Biochemist: The target is endoribonuclease L-PSP from Alphaproteobacteria: MFEVVKTGLLPSTAPVNGTVKSGTTIYSVQVPRDQTTGKTVEGDIKVQMRQTLSNLKQAIEAGGGTLADVAQVIIYITAKSDFAGMNEVYKEFFHDPYPSRATIVAELMGEGTLVEIVAHANLGKA

The starting antibody Fv, with VH and VL each numbered sequentially, is: VH: EVQLLESGGGLVQPGGSLRLSCAVSGISLSESFMNWVRQAPGKGLEWIGIIYLNGVTHYATWAKGRFTISRDNSKNTVYLQMNSLRAEDTAVYYCAREYRTKSYYDAFDLWGQGTLVTVSS VL: DIQMTQSPSSVSASVGDRVTITCQSSPSIVPPFFSWYQQKPGKAPKLLIYEASTLQSGVPSRFSGSGSGTDFTLTISSLQPEDFATYYCGGDSPYGPFWTFGGGTKVEIK

Structure prediction before any mutation:
């Protein structure tokens, strides 16, 4: 069973929820969606990465966690040449101990979208 | 016209409890990120905690366990419950709204006038 | 938690002077989460600058902000009588929802 997290982020028109919570685990997928317009923020990989991670921060915090609770991320970028810029912004939002991470080059479904992040956070203390 | 108005301040003895209110008008509390910030006489600003539009709360480490933020959306009001009060809790207490833009950043763009809490025997 | 070290603690200045206030964060903080506030005696704080360098609506252009990482600056290019106040930097942690403010800078008439 899972609950939909009411994050305050603009909803997708697709049949998805951006953030759900099951027990102590938060599952979130974020894109560089401008929270005023609902469209992909204009800019390079750094601009889009900052928007995506800011959206993720709000989503995880609305679920009762913080980015420090993120145990795993999967980062999709559209070009290898964006890896350095993506990583630069990533280090602004995460620090030791870093989550488990995969970074993958793929074509993304959103027009103009350079990055998409899947994140799993665990709030529980065993 | 958007306004935040704190109330419920006053004199309280050490060890006592007090509940502050922040009445919100002109905007919906269910679409707002509300914070409490305090300022001791002659001192700087100190963040206490936040309540998210969905009711989830986060607190400064020093406030956790003694202070609780809650809300009543039907009254468009945010509350700060303060327990086990100490002399160092003497301050003006503000509620503040967090503003967000297309770049998705945090800032306090709207503040109440504040309410004074004095903890003294 | 982020620590914000604001300097100077006070500035004595005349109308027309250029005033510079600095804020150092430890650890670093990104511009989207950094802002400047003005507070006059007996009043609540007022947002001046958000995203480190963007003026809030209604704030005069003599105010400017800059910086990223660990060092941020507020500049008043030509001080006016209404600018005598206390100024605070503030930051929301990218690692959690924890706001921290600098200790403040009081700008006083010389």

Structural biologist: Every structure and binding outcome here comes from computation, not measurement.

Biochemist: Does VH K102Y improve binding, or is it a liability?

Structural biologist: It's predicted to be a serious liability. VH K102, in CDR-H3, hydrogen-bonds through its backbone to target T36, whereas the tyrosine variant has no reliable pose. The ring may be too bulky here. The starting design remains the parent, our best so far.

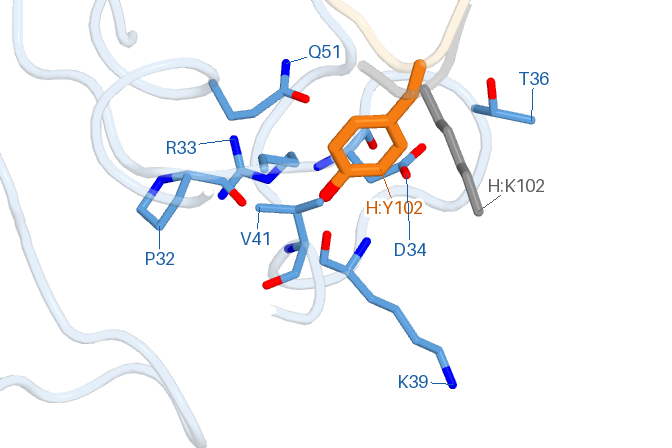
VH K102Y is overlaid on the parent's pose near target D34 and T36, with the old side chain gray, the new orange and target residues blue. In every panel, a dashed line is a polar contact in that particular model; the description keeps to bonds found in a majority of the models.

Biochemist: Is VH F33G/L53M with VL V30I/F33I predicted to bind more strongly?

Structural biologist: No, it appears far weaker, so the parent stays. VH F33 originally rests against target Q58, VH L53 against target K6, T7 and G8, VL V30 against target E92, and VL F33 against target K57 and F93. The variant cannot be placed confidently, and no single substitution can be blamed.

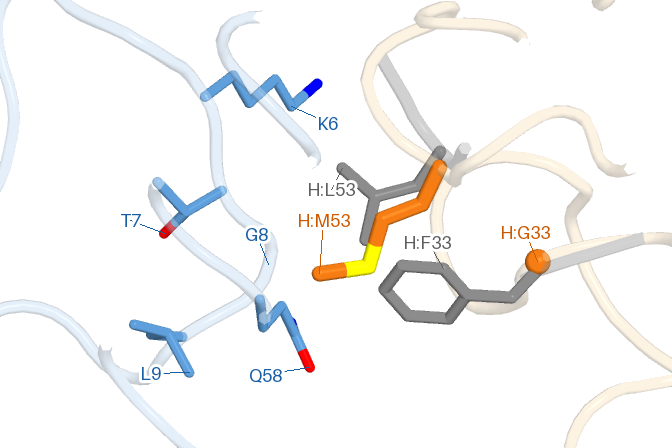
VH F33G/L53M is overlaid on the parent's pose beside target K6, T7, G8 and Q58.

Biochemist: Does VL D92T bind more tightly than the parent?

Structural biologist: No, about as tightly in the prediction, and it isn't kept. CDR-L3 loses its salt bridge to target K57, but VL Y95 gains contacts with target A68 and H95, and VL F98 with target T66, which may compensate.

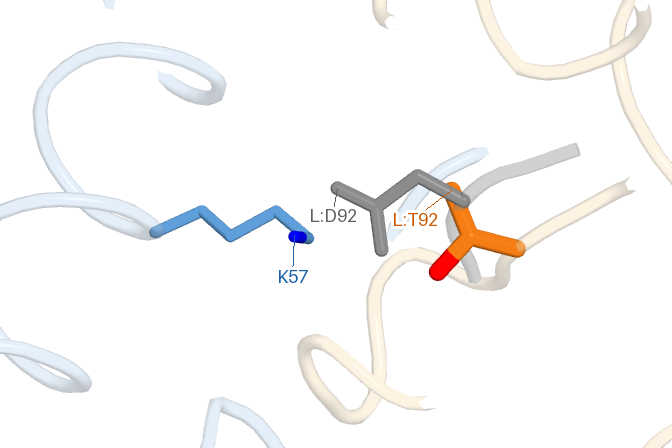
VL D92T is shown with target K57.

Biochemist: Is VH H58S a stronger binder than the parent?

Structural biologist: No, it's predicted to be much weaker. This CDR-H2 histidine hydrogen-bonds to the target's E61 backbone and lies against its G64. Serine may be too short to do either, though the variant gives no dependable pose.

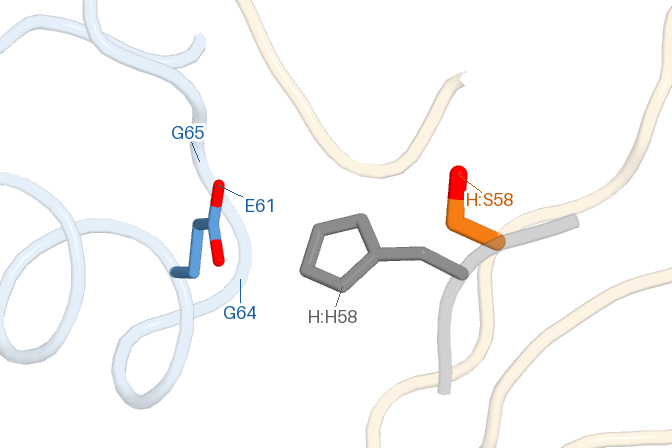
VH H58S is shown with target E61, G64 and G65.

Biochemist: True or false: compared with the parent, VH E98F changes binding very little.

Structural biologist: False; predicted binding improves, and this becomes the parent. Neither residue at this CDR-H3 position keeps contact with the target, so the effect is presumably indirect. VL Y95 gains packing against target L67 and A68 and a hydrogen bond to the target's H95 backbone, while VL G96 loses its bond to target K57.

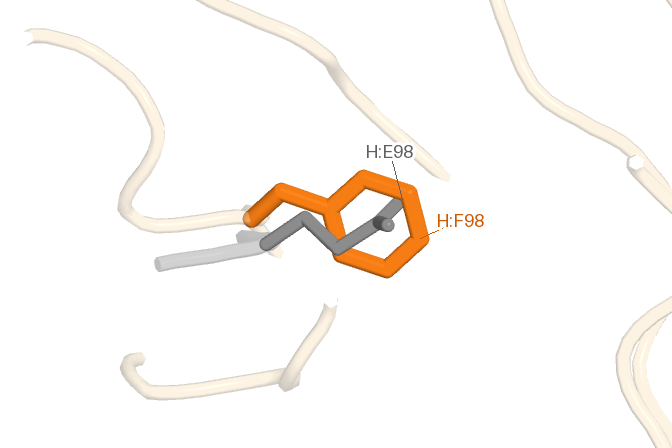
VH E98F is shown with no target residue close enough to draw.

Biochemist: Does VH Y104G improve binding, or is it a liability?

Structural biologist: Neither; it's modelled as neutral, and the parent stays. The tyrosine lies against target S54, while glycine only grazes target Q35 and Q58. Its neighbours may make up the difference: VH K102 pairs backbones with target Q35, and VH Y105 meets target G8 and bonds through its backbone to target Q58.

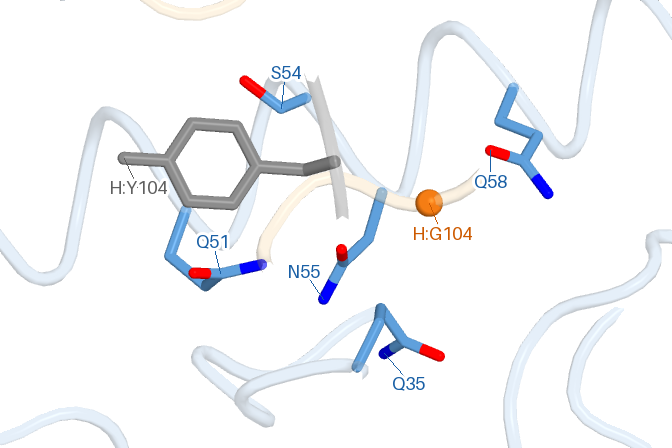
VH Y104G is shown with target Q35, S54 and Q58.

Biochemist: Is VH S32Y/K102G/Y104G/D106N predicted to bind more strongly?

Structural biologist: Yes, it appears stronger, and all four carry forward. Where VH K102 only brushes target Q35 and T36, glycine makes backbone hydrogen bonds to target Q35 and Q51. VH 104 gives up target S54, which VL F33 now contacts, and VH Y105 gains the same contacts as with Y104G alone. VH 32 and 106 have no lasting contacts before or after. The glycines may let CDR-H3 settle closer, but no one substitution earns the credit.

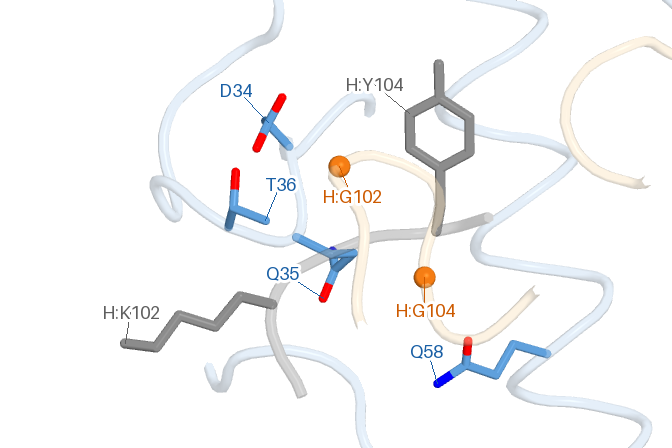
VH K102G/Y104G is shown near target Q35, T36 and Q58, with the earlier binder overlaid on the new pose.

Biochemist: Does VH F33H bind more tightly than the parent?

Structural biologist: Yes, more tightly by prediction, making it the new parent. In CDR-H1, phenylalanine leans on target Q58, while histidine merely skims target T7. However, VH L53 regains target K6 and G8, and VH N54 recovers a hydrogen bond to the target's K6 backbone. A smaller, more polar ring may help seat CDR-H2.

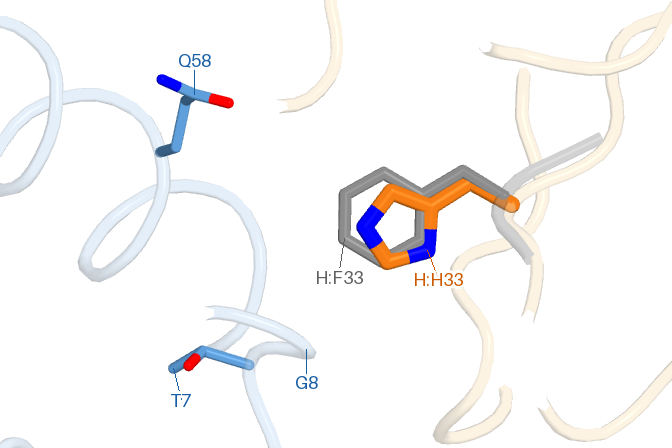
VH F33H is shown with target T7, G8 and Q58.

Biochemist: Is VH Y105I a stronger binder than the parent?

Structural biologist: No, it's computed to be far weaker. Tyrosine covers target G8, hydrogen-bonds to that residue's backbone, and uses its own backbone to bond to target Q58. Isoleucine holds none of these, and the bonds from VH G102 to target Q35 and VH S103 to target Q58 also go. The tyrosine probably anchors the loop.

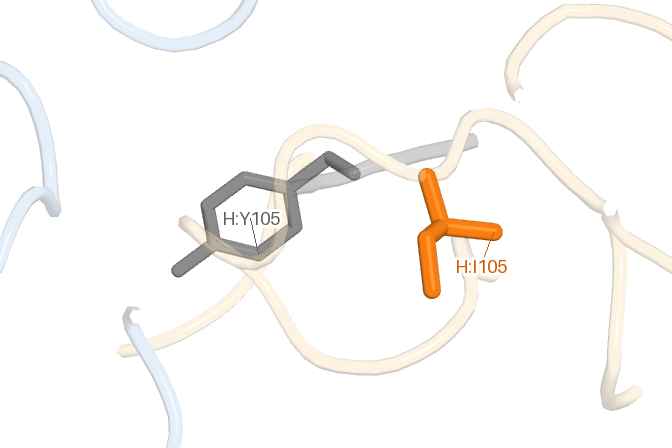
VH Y105I is shown with the earlier binder overlaid on the new pose and no target residue near enough to draw.

Biochemist: True or false: VH Y52G changes binding very little.

Structural biologist: False; predicted binding deteriorates sharply. This CDR-H2 tyrosine hydrogen-bonds to target E61 and presses against target E61 and A62. Glycine has neither hydroxyl nor ring and holds no contact, while VH L53, S103 and Y105 lose interactions too.

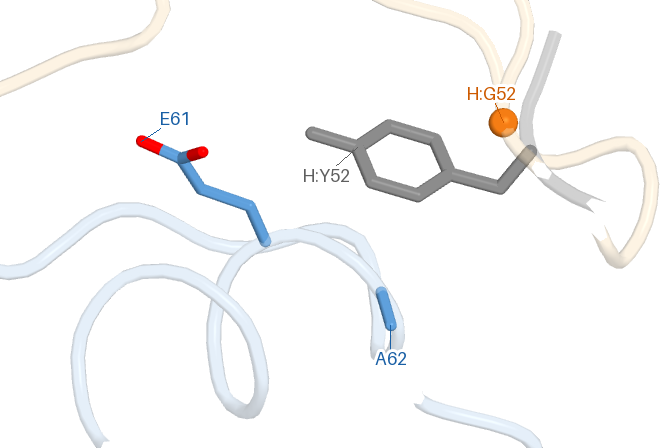
VH Y52G is shown with target E61 and A62.

Biochemist: Does VL F33Q improve binding, or is it a liability?

Structural biologist: It's a major predicted liability. The CDR-L1 ring spans the target's helical residues S54, K57 and Q58, whereas glutamine hardly reaches target K57. VH contacts with target K6 and G8 also drop away, suggesting that this broad nonpolar surface steadies the whole Fv.

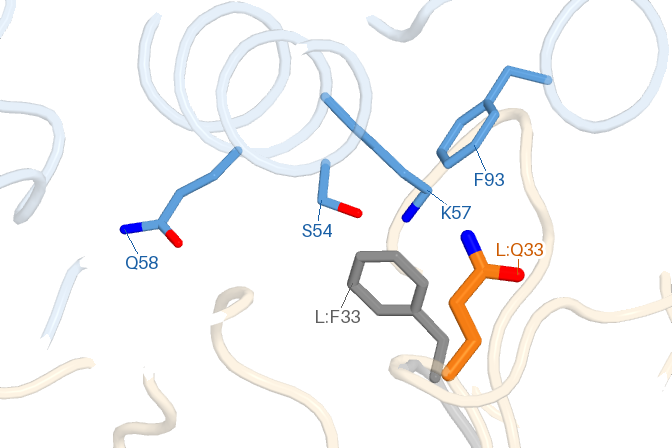
VL F33Q is shown with target S54, K57, Q58 and F93.

Biochemist: Is VH Y52E predicted to bind more strongly?

Structural biologist: No, it appears much weaker, with no trustworthy pose. Like glycine, glutamate removes the ring that meets target E61 and A62, and its negative charge may also repel target E61.

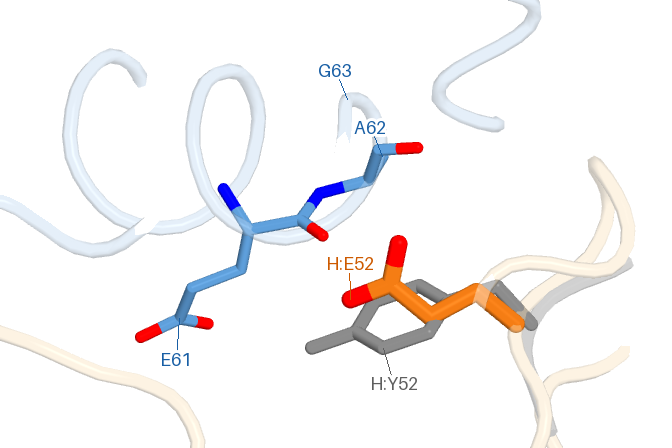
VH Y52E is overlaid on the parent's pose beside target E61, A62 and G63.

Biochemist: Does VL Y95N bind more tightly than the parent?

Structural biologist: No, it's expected to bind about as tightly, and tyrosine stays. That CDR-L3 residue contacts target L67, A68, F94 and H95, while asparagine just grazes target T66. The contacts don't explain why the loss costs so little.

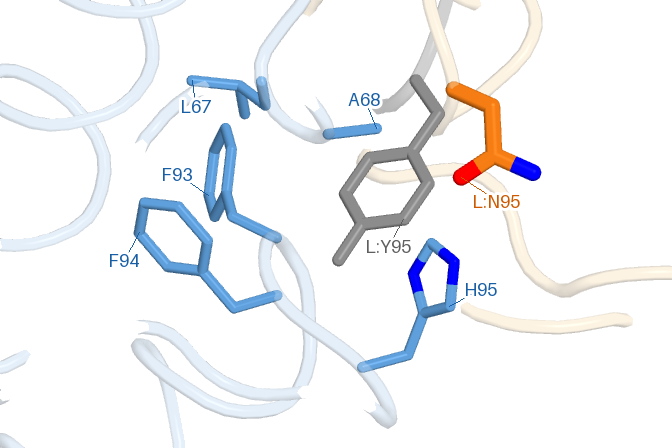
VL Y95N is shown with target L67, A68, F94 and H95.

Biochemist: Is VH T101S a stronger binder than the parent?

Structural biologist: No, it's predicted to be equivalent and isn't kept. Both residues sit at the fringe of target Q35 and T36, so threonine's extra methyl group seems to add little.

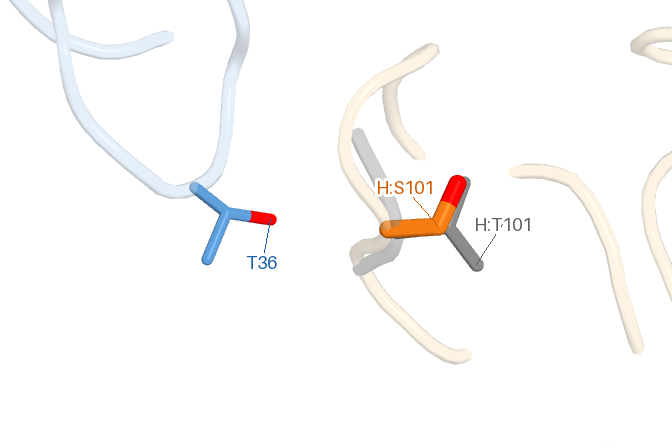
VH T101S is shown with target T36.

Biochemist: True or false: VH L53I/R100P/S103R with VL V30T changes binding very little.

Structural biologist: False; modelled binding deteriorates. VH R100 bonds to the target's G8 backbone and lies along its L10 and Q35, all lost with proline. VH R103 lacks serine's backbone bond to target Q58, and VH I53 keeps target K6 but not G8. VL T30 trades packing against target E92 for a hydrogen bond. The CDR-H3 losses are plausible causes, but nothing isolates them.

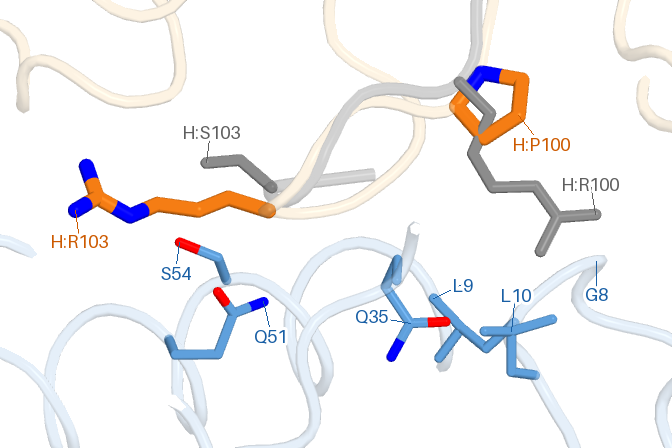
VH R100P/S103R is shown with target G8, L10, Q35 and Q51.

Biochemist: Does VH Y52K/N54S/S103Y/G104R improve binding, or is it a liability?

Structural biologist: It's a severe predicted liability, without a credible pose. In the parent, VH Y52 bonds to target E61, VH N54 to the backbone of target K6 and A62, and VH S103 to target Q58, which VH G104 brushes. Losing the VH Y52 ring fits the other results at that position, but the four effects can't be separated.

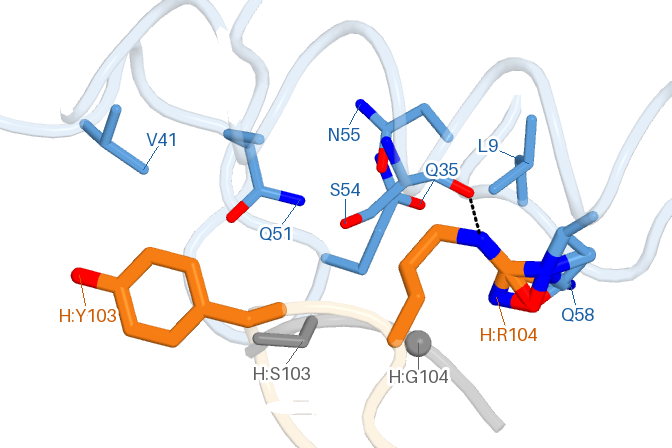
VH S103Y/G104R is shown with target Q35, Q51, S54 and Q58.

Biochemist: Which design is best overall?

Structural biologist: The one carrying VH S32Y/F33H/E98F/K102G/Y104G/D106N, with VL unchanged. It has a confidently modelled interface and is predicted to bind far better than the start: VH: EVQLLESGGGLVQPGGSLRLSCAVSGISLSEYHMNWVRQAPGKGLEWIGIIYLNGVTHYATWAKGRFTISRDNSKNTVYLQMNSLRAEDTAVYYCARFYRTGSGYNAFDLWGQGTLVTVSS VL: DIQMTQSPSSVSASVGDRVTITCQSSPSIVPPFFSWYQQKPGKAPKLLIYEASTLQSGVPSRFSGSGSGTDFTLTISSLQPEDFATYYCGGDSPYGPFWTFGGGTKVEIK

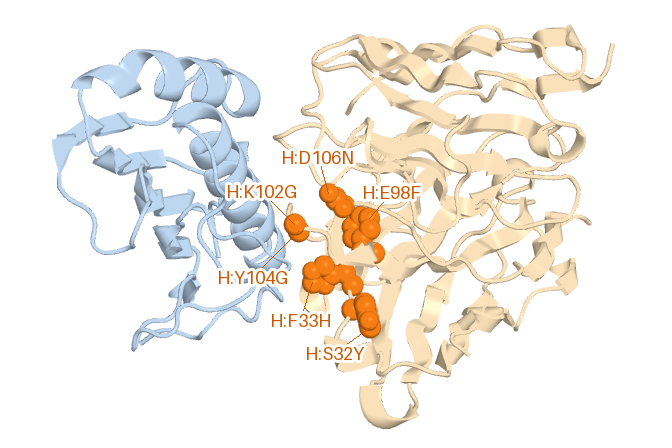
The final complex shows the target in pale blue and the binder in pale orange, with substituted side chains as orange spheres.

Biochemist: What does this target want from a binder?

Structural biologist: The predictions favor aromatic side chains along the target's S54 to A62 helix: phenylalanine at VL 33 for packing, and tyrosine at VH 52 and histidine at VH 58 for hydrogen bonds to target E61. In CDR-H3, they favor VH Y105 against target G8 and a backbone that reaches target Q35, Q51 and Q58, probably helped by glycines at VH 102 and 104 and arginine at VH 100. VH F98 and H33 help despite little direct contact, while the VL D92 salt bridge and VL Y95 ring each appear replaceable.

They argue against tyrosine at VH 102, and against giving up the rings at VH 52, VH 58, VH 105 or VL 33.